The starting design is a nanobody that sits against the C-terminal domain of a GreA/GreB-type transcription elongation factor from Paenibacillus montanisoli. Every structure and outcome here comes from computation, and no affinity has been measured.

Target: MCFMISIEKIWEFTIIVSNINETTLHSTVLIGSRVKLRYEDDDSCESYTVVFPNEAQPELNRISFLSPIGRKLLLSKVMQSHELDIPLGVIKINIEGIQFGG

Starting nanobody: EVQLVESGGGLVQPGGSLRLSCAASDYSIVYLTMGWYRQAPGKGREFVAAISRGGSTNYADSVKGRFTISRDNSKNTVYLQMNSLRAEDTAVYYCAASKKRITADIYWGQGTQVTVSS

Structure prediction before any mutation:
Amino acid sequence: MCFMISIEKIWEFTIIVSNINETTLHSTVLIGSRVKLRYEDDDSCESYTVVFPNEAQPELNRISFLSPIGRKLLLSKVMQSHELDIPLGVIKINIEGIQFGG
Amino acid sequence: EVQLVESGGGLVQPGGSLRLSCAASDYSIVYLTMGWYRQAPGKGREFVAAISRGGSTNYADSVKGRFTISRDNSKNTVYLQMNSLRAEDTAVYYCAASKKRITADIYWGQGTQVTVSS
Repeated sequence: MCFMISIEKIWEFTIIVSNINETTLHSTVLIGSRVKLRYEDDDSCESYTVVFPNEAQPELNRISFLSPIGRKLLLSKVMQSHELDIPLGVIKINIEGIQFGG
Repeated sequence: EVQLVESGGGLVQPGGSLRLSCAASDYSIVYLTMGWYRQAPGKGREFVAAISRGGSTNYADSVKGRFTISRDNSKNTVYLQMNSLRAEDTAVYYCAASKKRITADIYWGQGTQVTVSS
């Protein structure tokens, strides 16, 4: 009900997890990844960790992979851009870096 | 904590203009994304406009070209200039602020009534 991840996204995640190597861990957003985002409006950066729902702590930038933003980040690559719908409008981000286990 | 106080609401004829102000206290708006929501009777709150920390603006389609959001960091205040007002713009307008860029942590003002009526 609350989990609206597309079947294609789940399938891609399953394939990536089954074939993980060190390059994949640092180039693709997975559950456990620390993701450095650059905001296009002022070039500022913030880091977020993608986690399971029971580990979410939004105040510490730990976001669930099932949240609207977490779903956009999951399986993203370094240098990929996203347009995010947020409560106060639309924001454009770029993925600057990914660190697994961070 | 961030405190937001709206002002500038009132009664205006269709086609008229109003300028809403939102003064912040206990926190500098330099570090905030600021915006406006509105709520008409019997409806949920709907997004109107937002201005990022870097000055980028976003508007709801229903207000584009008629409303302008701006910020004056030196006065710690955000404005909503509303032109070409229509009856459907009648609502309580709420100032909103967020310390976070992408997670939902919204601070709300108490609201100011805008009524567009002939």

Numbering runs sequentially along each chain, with no antibody scheme. The binder's Thr33, Tyr37, Phe47, Ala50 and Ile106 gather around Leu88 in a target loop, while CDR2 meets the target's acidic Asp41 and Asp42. In CDR3, Arg101 reaches the same aspartates, and Ile102 rests on the target's Tyr39, Tyr48, Ile69 and Leu84. Each step mutates the current lead, the best design so far.

## Step 1: Ser56 and Ile106

Does predicted binding survive changing the binder's serine 56 to valine and isoleucine 106 to leucine?

Result: Yes, and it improves. In CDR2, Ser56 only grazes target Asp41, whereas valine packs against it. In CDR3, Leu106 keeps isoleucine's contacts with target Pro87 and Leu88. Closer packing may help, though neither mutation is tested alone. Both enter the current lead.

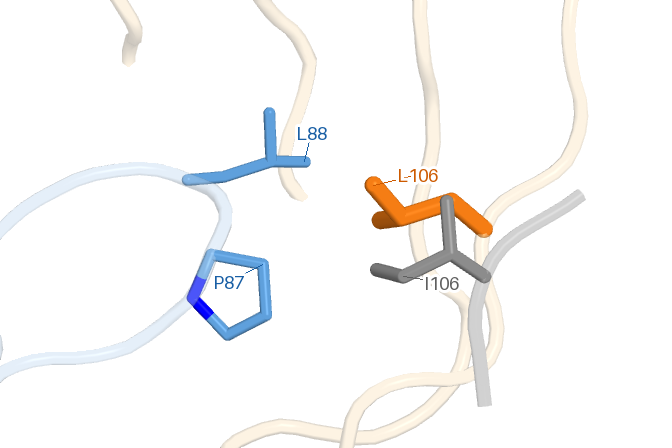
Isoleucine 106 to leucine beside target Pro87 and Leu88, with the old side chain gray, the new one orange and target residues blue. The close-ups each come from a single predicted structure, whose polar contacts are dashed; the text counts only contacts that most of the models share.

## Step 2: Gly54

If you tried glycine 54 to tyrosine in the binder, what would you anticipate?

Result: A decline in predicted binding. This CDR2 glycine's backbone hydrogen-bonds to target Asp41. Tyrosine packs on target Asp42 instead, and binder Ser52 also loses its hold on Asp41. A bulky side chain probably disturbs the loop's fit, and glycine stays.

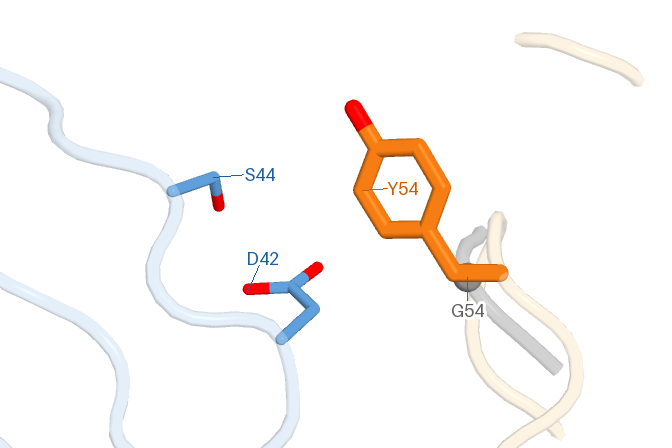
Glycine 54 to tyrosine near target Asp42 and Ser44, with the old binder laid onto the new pose.

## Step 3: Ser98

Can you tell whether serine 98 to aspartate, in the binder's CDR3, affects binding?

Result: It seems to: predicted binding improves. Serine brushes target Leu88, and aspartate only brushes Leu88 and Pro87. Elsewhere, binder Ala96 settles against Leu88, while binder Arg53 loses its salt bridge to target Asp42. These contacts do not clearly explain the gain. Asp98 joins the current lead.

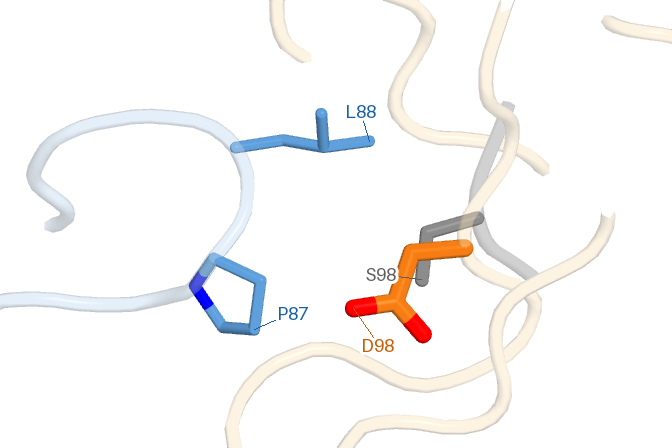
Serine 98 to aspartate near target Pro87 and Leu88.

## Step 4: Arg101

Does predicted binding withstand changing the binder's arginine 101 to glutamine?

Result: No, it weakens sharply. Glutamine still packs on target Tyr39 and Ile91, but loses arginine's salt bridges to Asp41 and Asp42 and its hydrogen bond to Ser44. Binder Arg53 picks up Asp42 and Ser44 without rescuing the design. This acidic patch appears to need arginine's long, charged reach from position 101, so Arg101 stays.

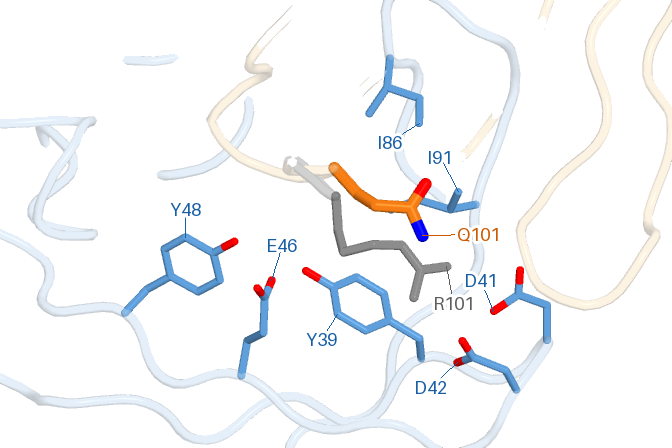
Arginine 101 to glutamine among target Tyr39, Asp41, Asp42 and Ile91.

## Step 5: Gly54 and Arg101

What would you expect from the binder's glycine 54 to leucine with arginine 101 to leucine?

Result: A steep predicted decline, with no reliable pose to inspect. Both original residues bond to target Asp41. Leucine may crowd position 54 and cannot form a salt bridge at 101, so either could contribute. The pair is dropped.

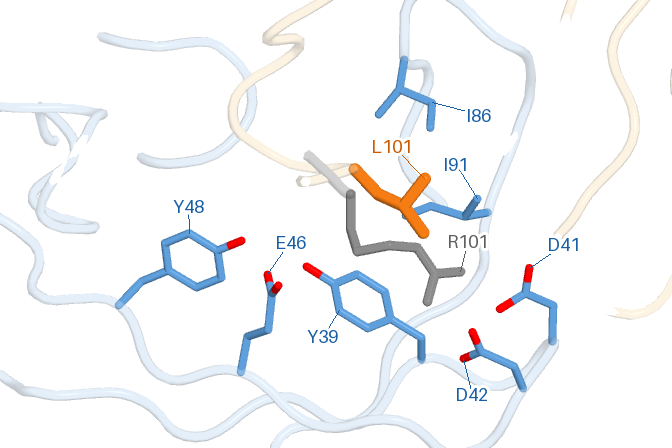
Arginine 101 to leucine with target Tyr39, Asp41, Asp42 and Ile91.

## Step 6: Thr103

Does threonine 103 to leucine, in the binder's CDR3, affect predicted binding?

Result: It doesn't appear to. Threonine skims target Tyr48, Pro58, Asn61 and Ile63, while the larger leucine packs on Tyr48, Pro58 and Ile63. Binder Ile102 gains contact with target Tyr39, but binder Lys100 loses its hydrogen bond to the target's Glu59 backbone. Gains and losses may cancel, and the current lead stands.

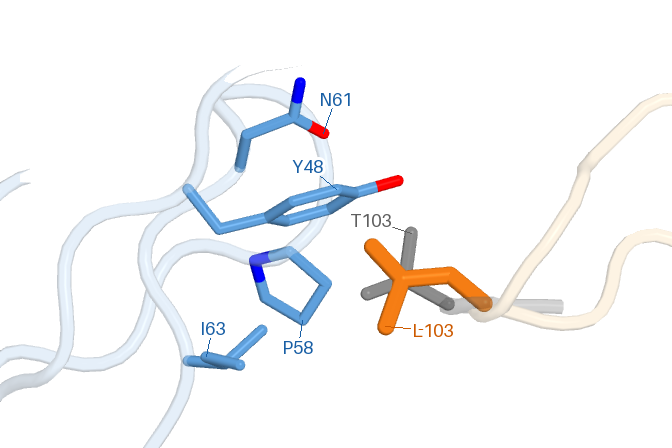
Threonine 103 to leucine beside target Tyr48, Pro58, Asn61 and Ile63.

## Step 7: Ala50 and Arg101

Does predicted binding survive the binder's alanine 50 to methionine with arginine 101 to serine?

Result: No, it falls sharply, and the binder cannot be placed with confidence. Ala50 in CDR2 lies against target Leu88, where methionine may not fit. Serine lacks arginine's length and charge, which could be damaging enough alone. Neither is kept.

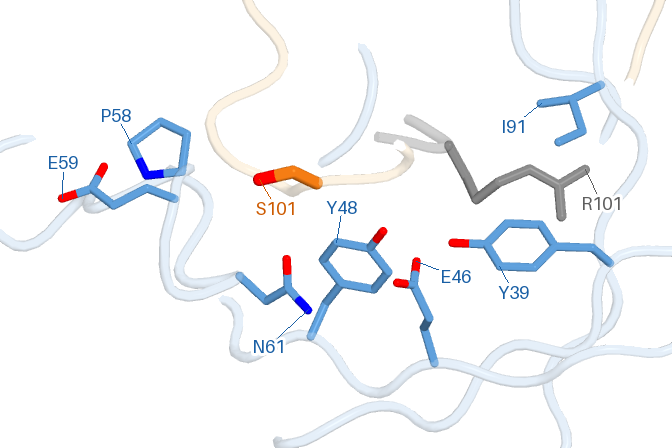
Arginine 101 to serine, laid onto the earlier design's pose, with target Tyr39, Glu46, Tyr48 and Ile91.

## Step 8: Arg53, Gly54 and Ile102

What would you anticipate from the binder's arginine 53 to lysine, glycine 54 to histidine and isoleucine 102 to phenylalanine?

Result: A large predicted decline, leaving the pose uncertain. In the current lead, Arg53 hardly reaches the target's aspartates, Gly54 bonds to Asp41, and Ile102 packs on target Tyr48, Ile69 and Leu84. Rings at 54 or 102 may be too bulky, but their effects cannot be separated. All are discarded.

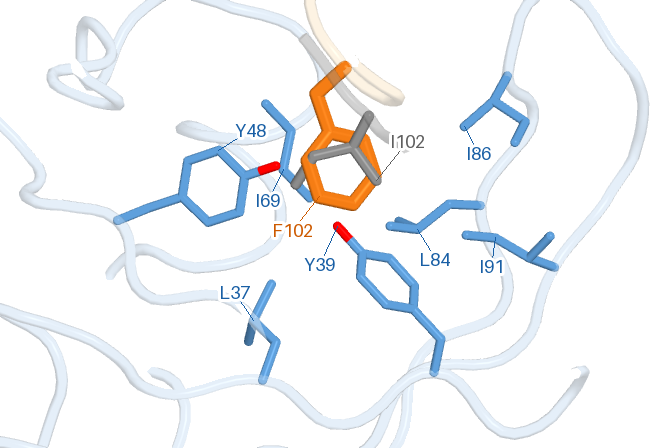
Isoleucine 102 to phenylalanine among target Tyr39, Tyr48, Ile69 and Leu84.

## Step 9: Ala97 and Arg101

Can you tell whether the binder's alanine 97 to isoleucine with arginine 101 to glycine affects binding?

Result: It seems to: predicted binding weakens greatly, and no dependable pose emerges. Ala97 only grazes target Leu88, whereas glycine at 101 removes the whole side chain that reaches the acidic patch. That loss is the likelier cause, though unproven. The current lead stands.

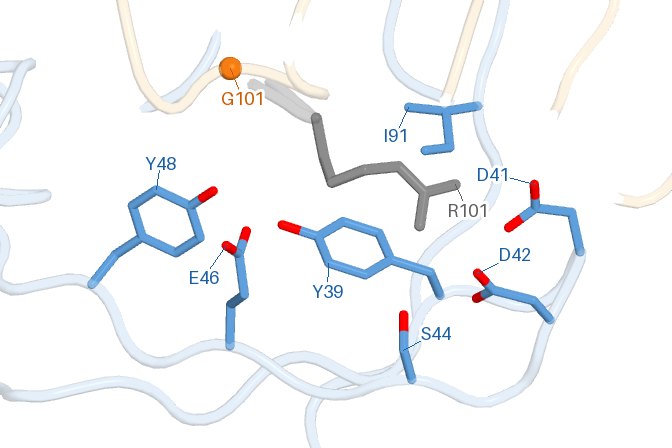
Arginine 101 to glycine, laid onto the earlier design's pose, with target Tyr39, Asp41, Asp42 and Ser44.

## Step 10: Met34

Does predicted binding survive methionine 34 to leucine in the binder's CDR1?

Result: Yes, intact. Both hydrophobic side chains make only glancing contact with target Leu88, so the interface probably depends little on the choice. With nothing gained, Met34 stays.

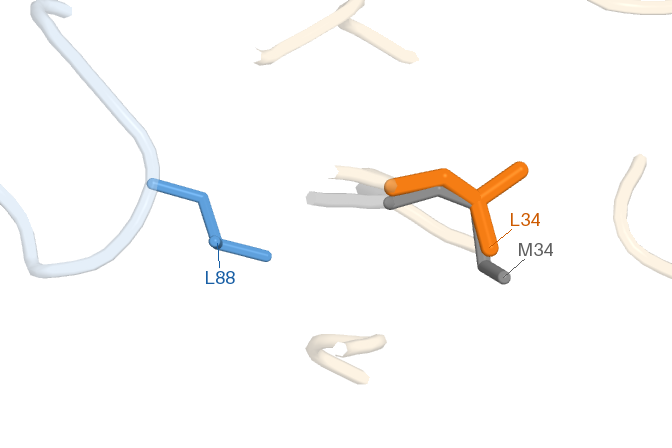
Methionine 34 to leucine near target Leu88.

## Step 11: Thr33, Ala96 and Lys100

What would you expect from the binder's threonine 33 to tyrosine, alanine 96 to methionine and lysine 100 to tyrosine?

Result: A steep predicted decline, without a trustworthy pose. Thr33 and Ala96 both pack on target Leu88, and enlarging them may squeeze it out. Replacing Lys100 also puts its hydrogen bond to the target's Glu59 backbone at risk. No single cause is isolated, and none is kept.

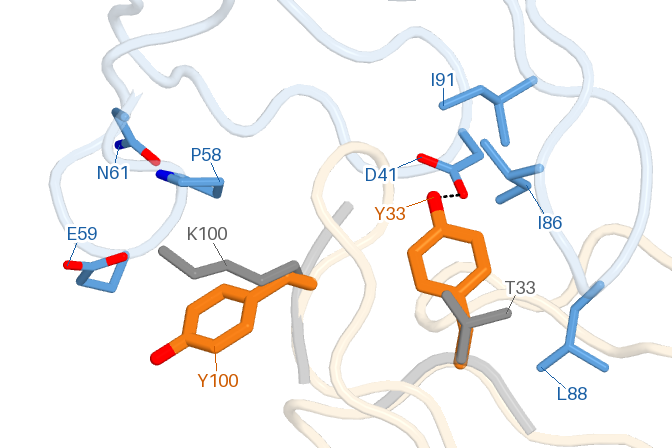
Threonine 33 to tyrosine and lysine 100 to tyrosine, with target Glu59, Asn61 and Leu88.

## Step 12: Lys100

Does the binder's lysine 100 to arginine affect predicted binding?

Result: Not noticeably. Arginine keeps the positive charge but trades the hydrogen bond to the target's Glu59 backbone for light contact with Pro58 and Glu59. That bond seems dispensable. The current lead is unchanged.

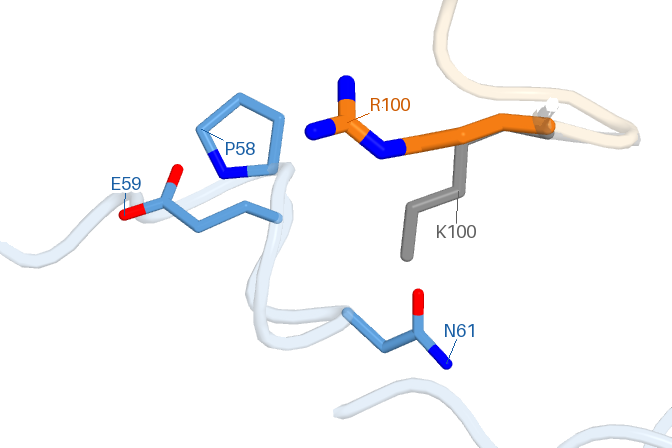
Lysine 100 to arginine near target Pro58, Glu59 and Asn61.

## Step 13: Ala50, Ala96 and Ile102

Does predicted binding withstand the binder's alanine 50 to glycine, alanine 96 to asparagine and isoleucine 102 to aspartate?

Result: No, it drops sharply, and the pose is unresolved. Both alanines pack on target Leu88; glycine removes a methyl group, and asparagine adds polar bulk. Aspartate brings charge to the position facing the target's hydrophobic Ile69 and Leu84. Any of these could hurt, and all are dropped.

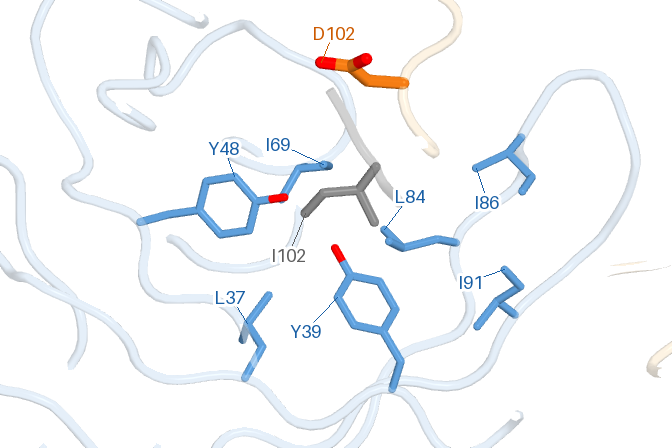
Isoleucine 102 to aspartate among target Tyr48, Ile69 and Leu84.

## Step 14: Thr33, Asn58 and Arg101

What would you anticipate from the binder's threonine 33 to valine, asparagine 58 to phenylalanine and arginine 101 to lysine?

Result: A large predicted decline. Val33 still packs on target Leu88. Phe58 keeps contact with target Gly89 and Val90 but loses asparagine's hydrogen bond to the Val90 backbone. Lys101 retains the salt bridges yet loses target Ser44 and Ile91, and binder Gly54 releases Asp41. Charge alone may be insufficient at 101, although the other mutations cloud that inference. None is kept.

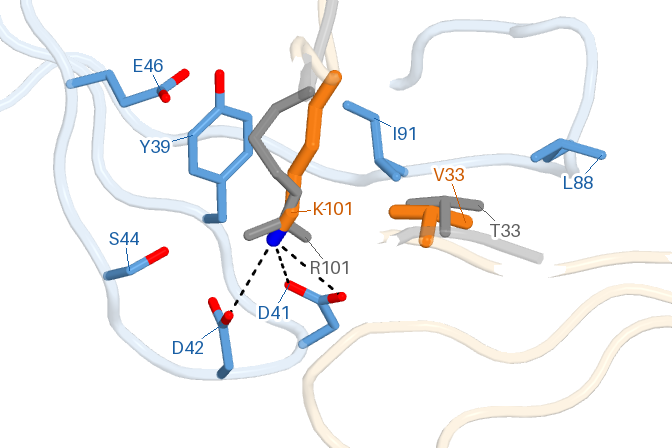
Arginine 101 to lysine and threonine 33 to valine, with target Tyr39, Asp41, Asp42, Ser44 and Leu88.

## Step 15: Asn58 and Ile102

Can you tell whether the binder's asparagine 58 to glutamate with isoleucine 102 to leucine affects predicted binding?

Result: It doesn't appear to. Glu58 keeps target Gly89 but lets go of Val90. Leu102 holds isoleucine's contacts and adds target Tyr39 and Ile91. The changes may offset each other, or both may be neutral. The current lead stands.

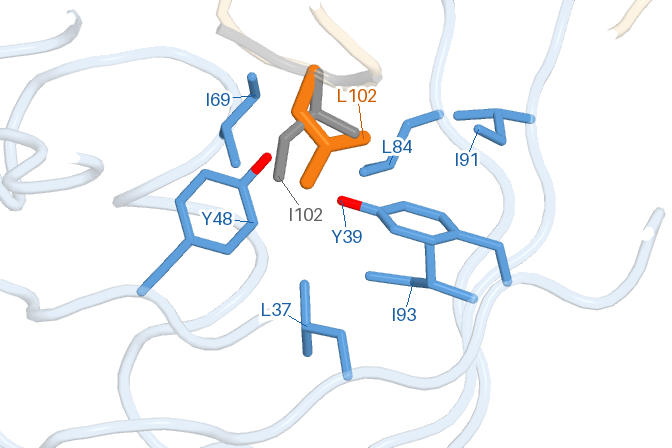
Isoleucine 102 to leucine among target Tyr39, Tyr48, Ile69, Leu84 and Ile91.

## Step 16: Ala96 and Arg101

Does predicted binding survive the binder's alanine 96 to methionine with arginine 101 to tyrosine?

Result: No, it weakens greatly, and no credible pose is found. Methionine may crowd target Leu88, while tyrosine, though large, has no positive charge for Asp41 and Asp42. Either could be responsible, and both are discarded.

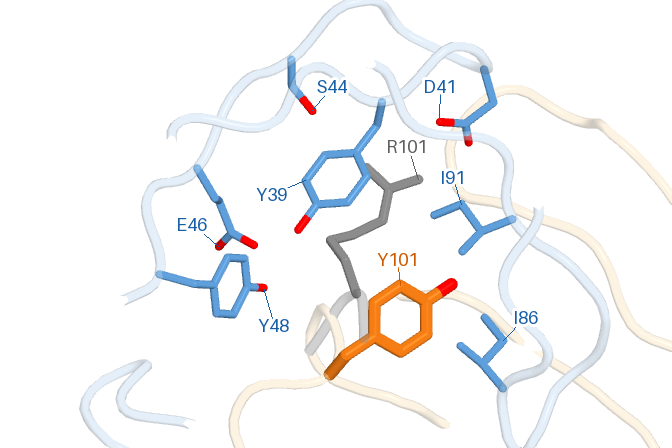
Arginine 101 to tyrosine, laid onto the earlier design's pose, with target Tyr39, Asp41, Ser44 and Ile91.

## Step 17: Lys100, Ile102 and Thr103

What would you expect from the binder's lysine 100 to arginine, isoleucine 102 to leucine and threonine 103 to leucine?

Result: A predicted improvement. Arg100 hydrogen-bonds to target Asn61 in place of the Glu59 backbone. Leu102 keeps target Tyr48, Ile69 and Leu84, and Leu103 turns light contact into packing on Tyr48, Pro58 and Ile63. Each appeared earlier without a gain, so these neighbors may work together. All three enter the current lead.

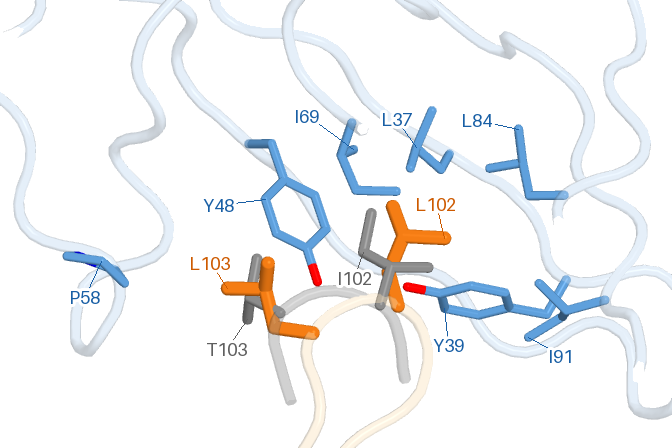
Isoleucine 102 to leucine and threonine 103 to leucine, with target Tyr48, Pro58, Ile69 and Leu84.

## What this target wants

The design from step 17 is the best overall, with a confidently modelled interface and far better predicted binding than the start. It carries Val56, Asp98, Arg100, Leu102, Leu103 and Leu106.

Final nanobody: EVQLVESGGGLVQPGGSLRLSCAASDYSIVYLTMGWYRQAPGKGREFVAAISRGGVTNYADSVKGRFTISRDNSKNTVYLQMNSLRAEDTAVYYCAADKRRLLADLYWGQGTQVTVSS

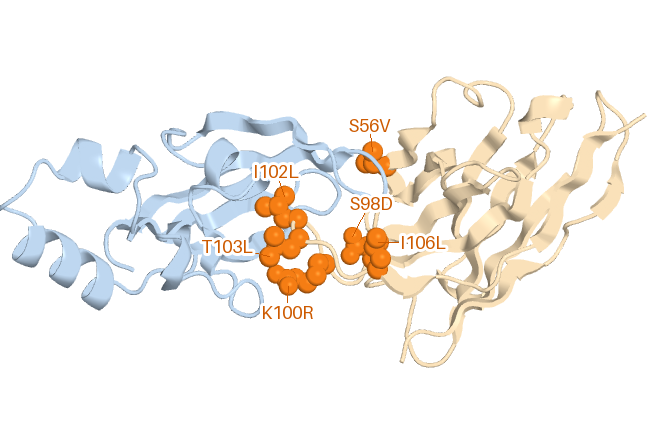
The final complex, with the target pale blue, the binder pale orange and side chains that differ from the start as orange spheres.

At the target's Asp41, Asp42 and Ser44, the predictions favor arginine at binder position 101, supported at Asp41 by Ser52, Gly54 and Val56. Around target Leu88, they favor compact binder residues at 33, 50 and 96, alongside Tyr37, Phe47 and Leu106. The target's hydrophobic surface around Tyr48, Ile63, Ile69 and Leu84 suits leucines at binder positions 102 and 103, combined with Arg100 reaching target Asn61. Asp98 is also favored, for unclear reasons.

The predictions argue most directly against replacing the binder's Arg101 or adding bulk at Gly54. Crowding target Leu88, or putting a ring or a charge at binder position 102, also looks unfavorable, though that evidence comes only from combined mutations.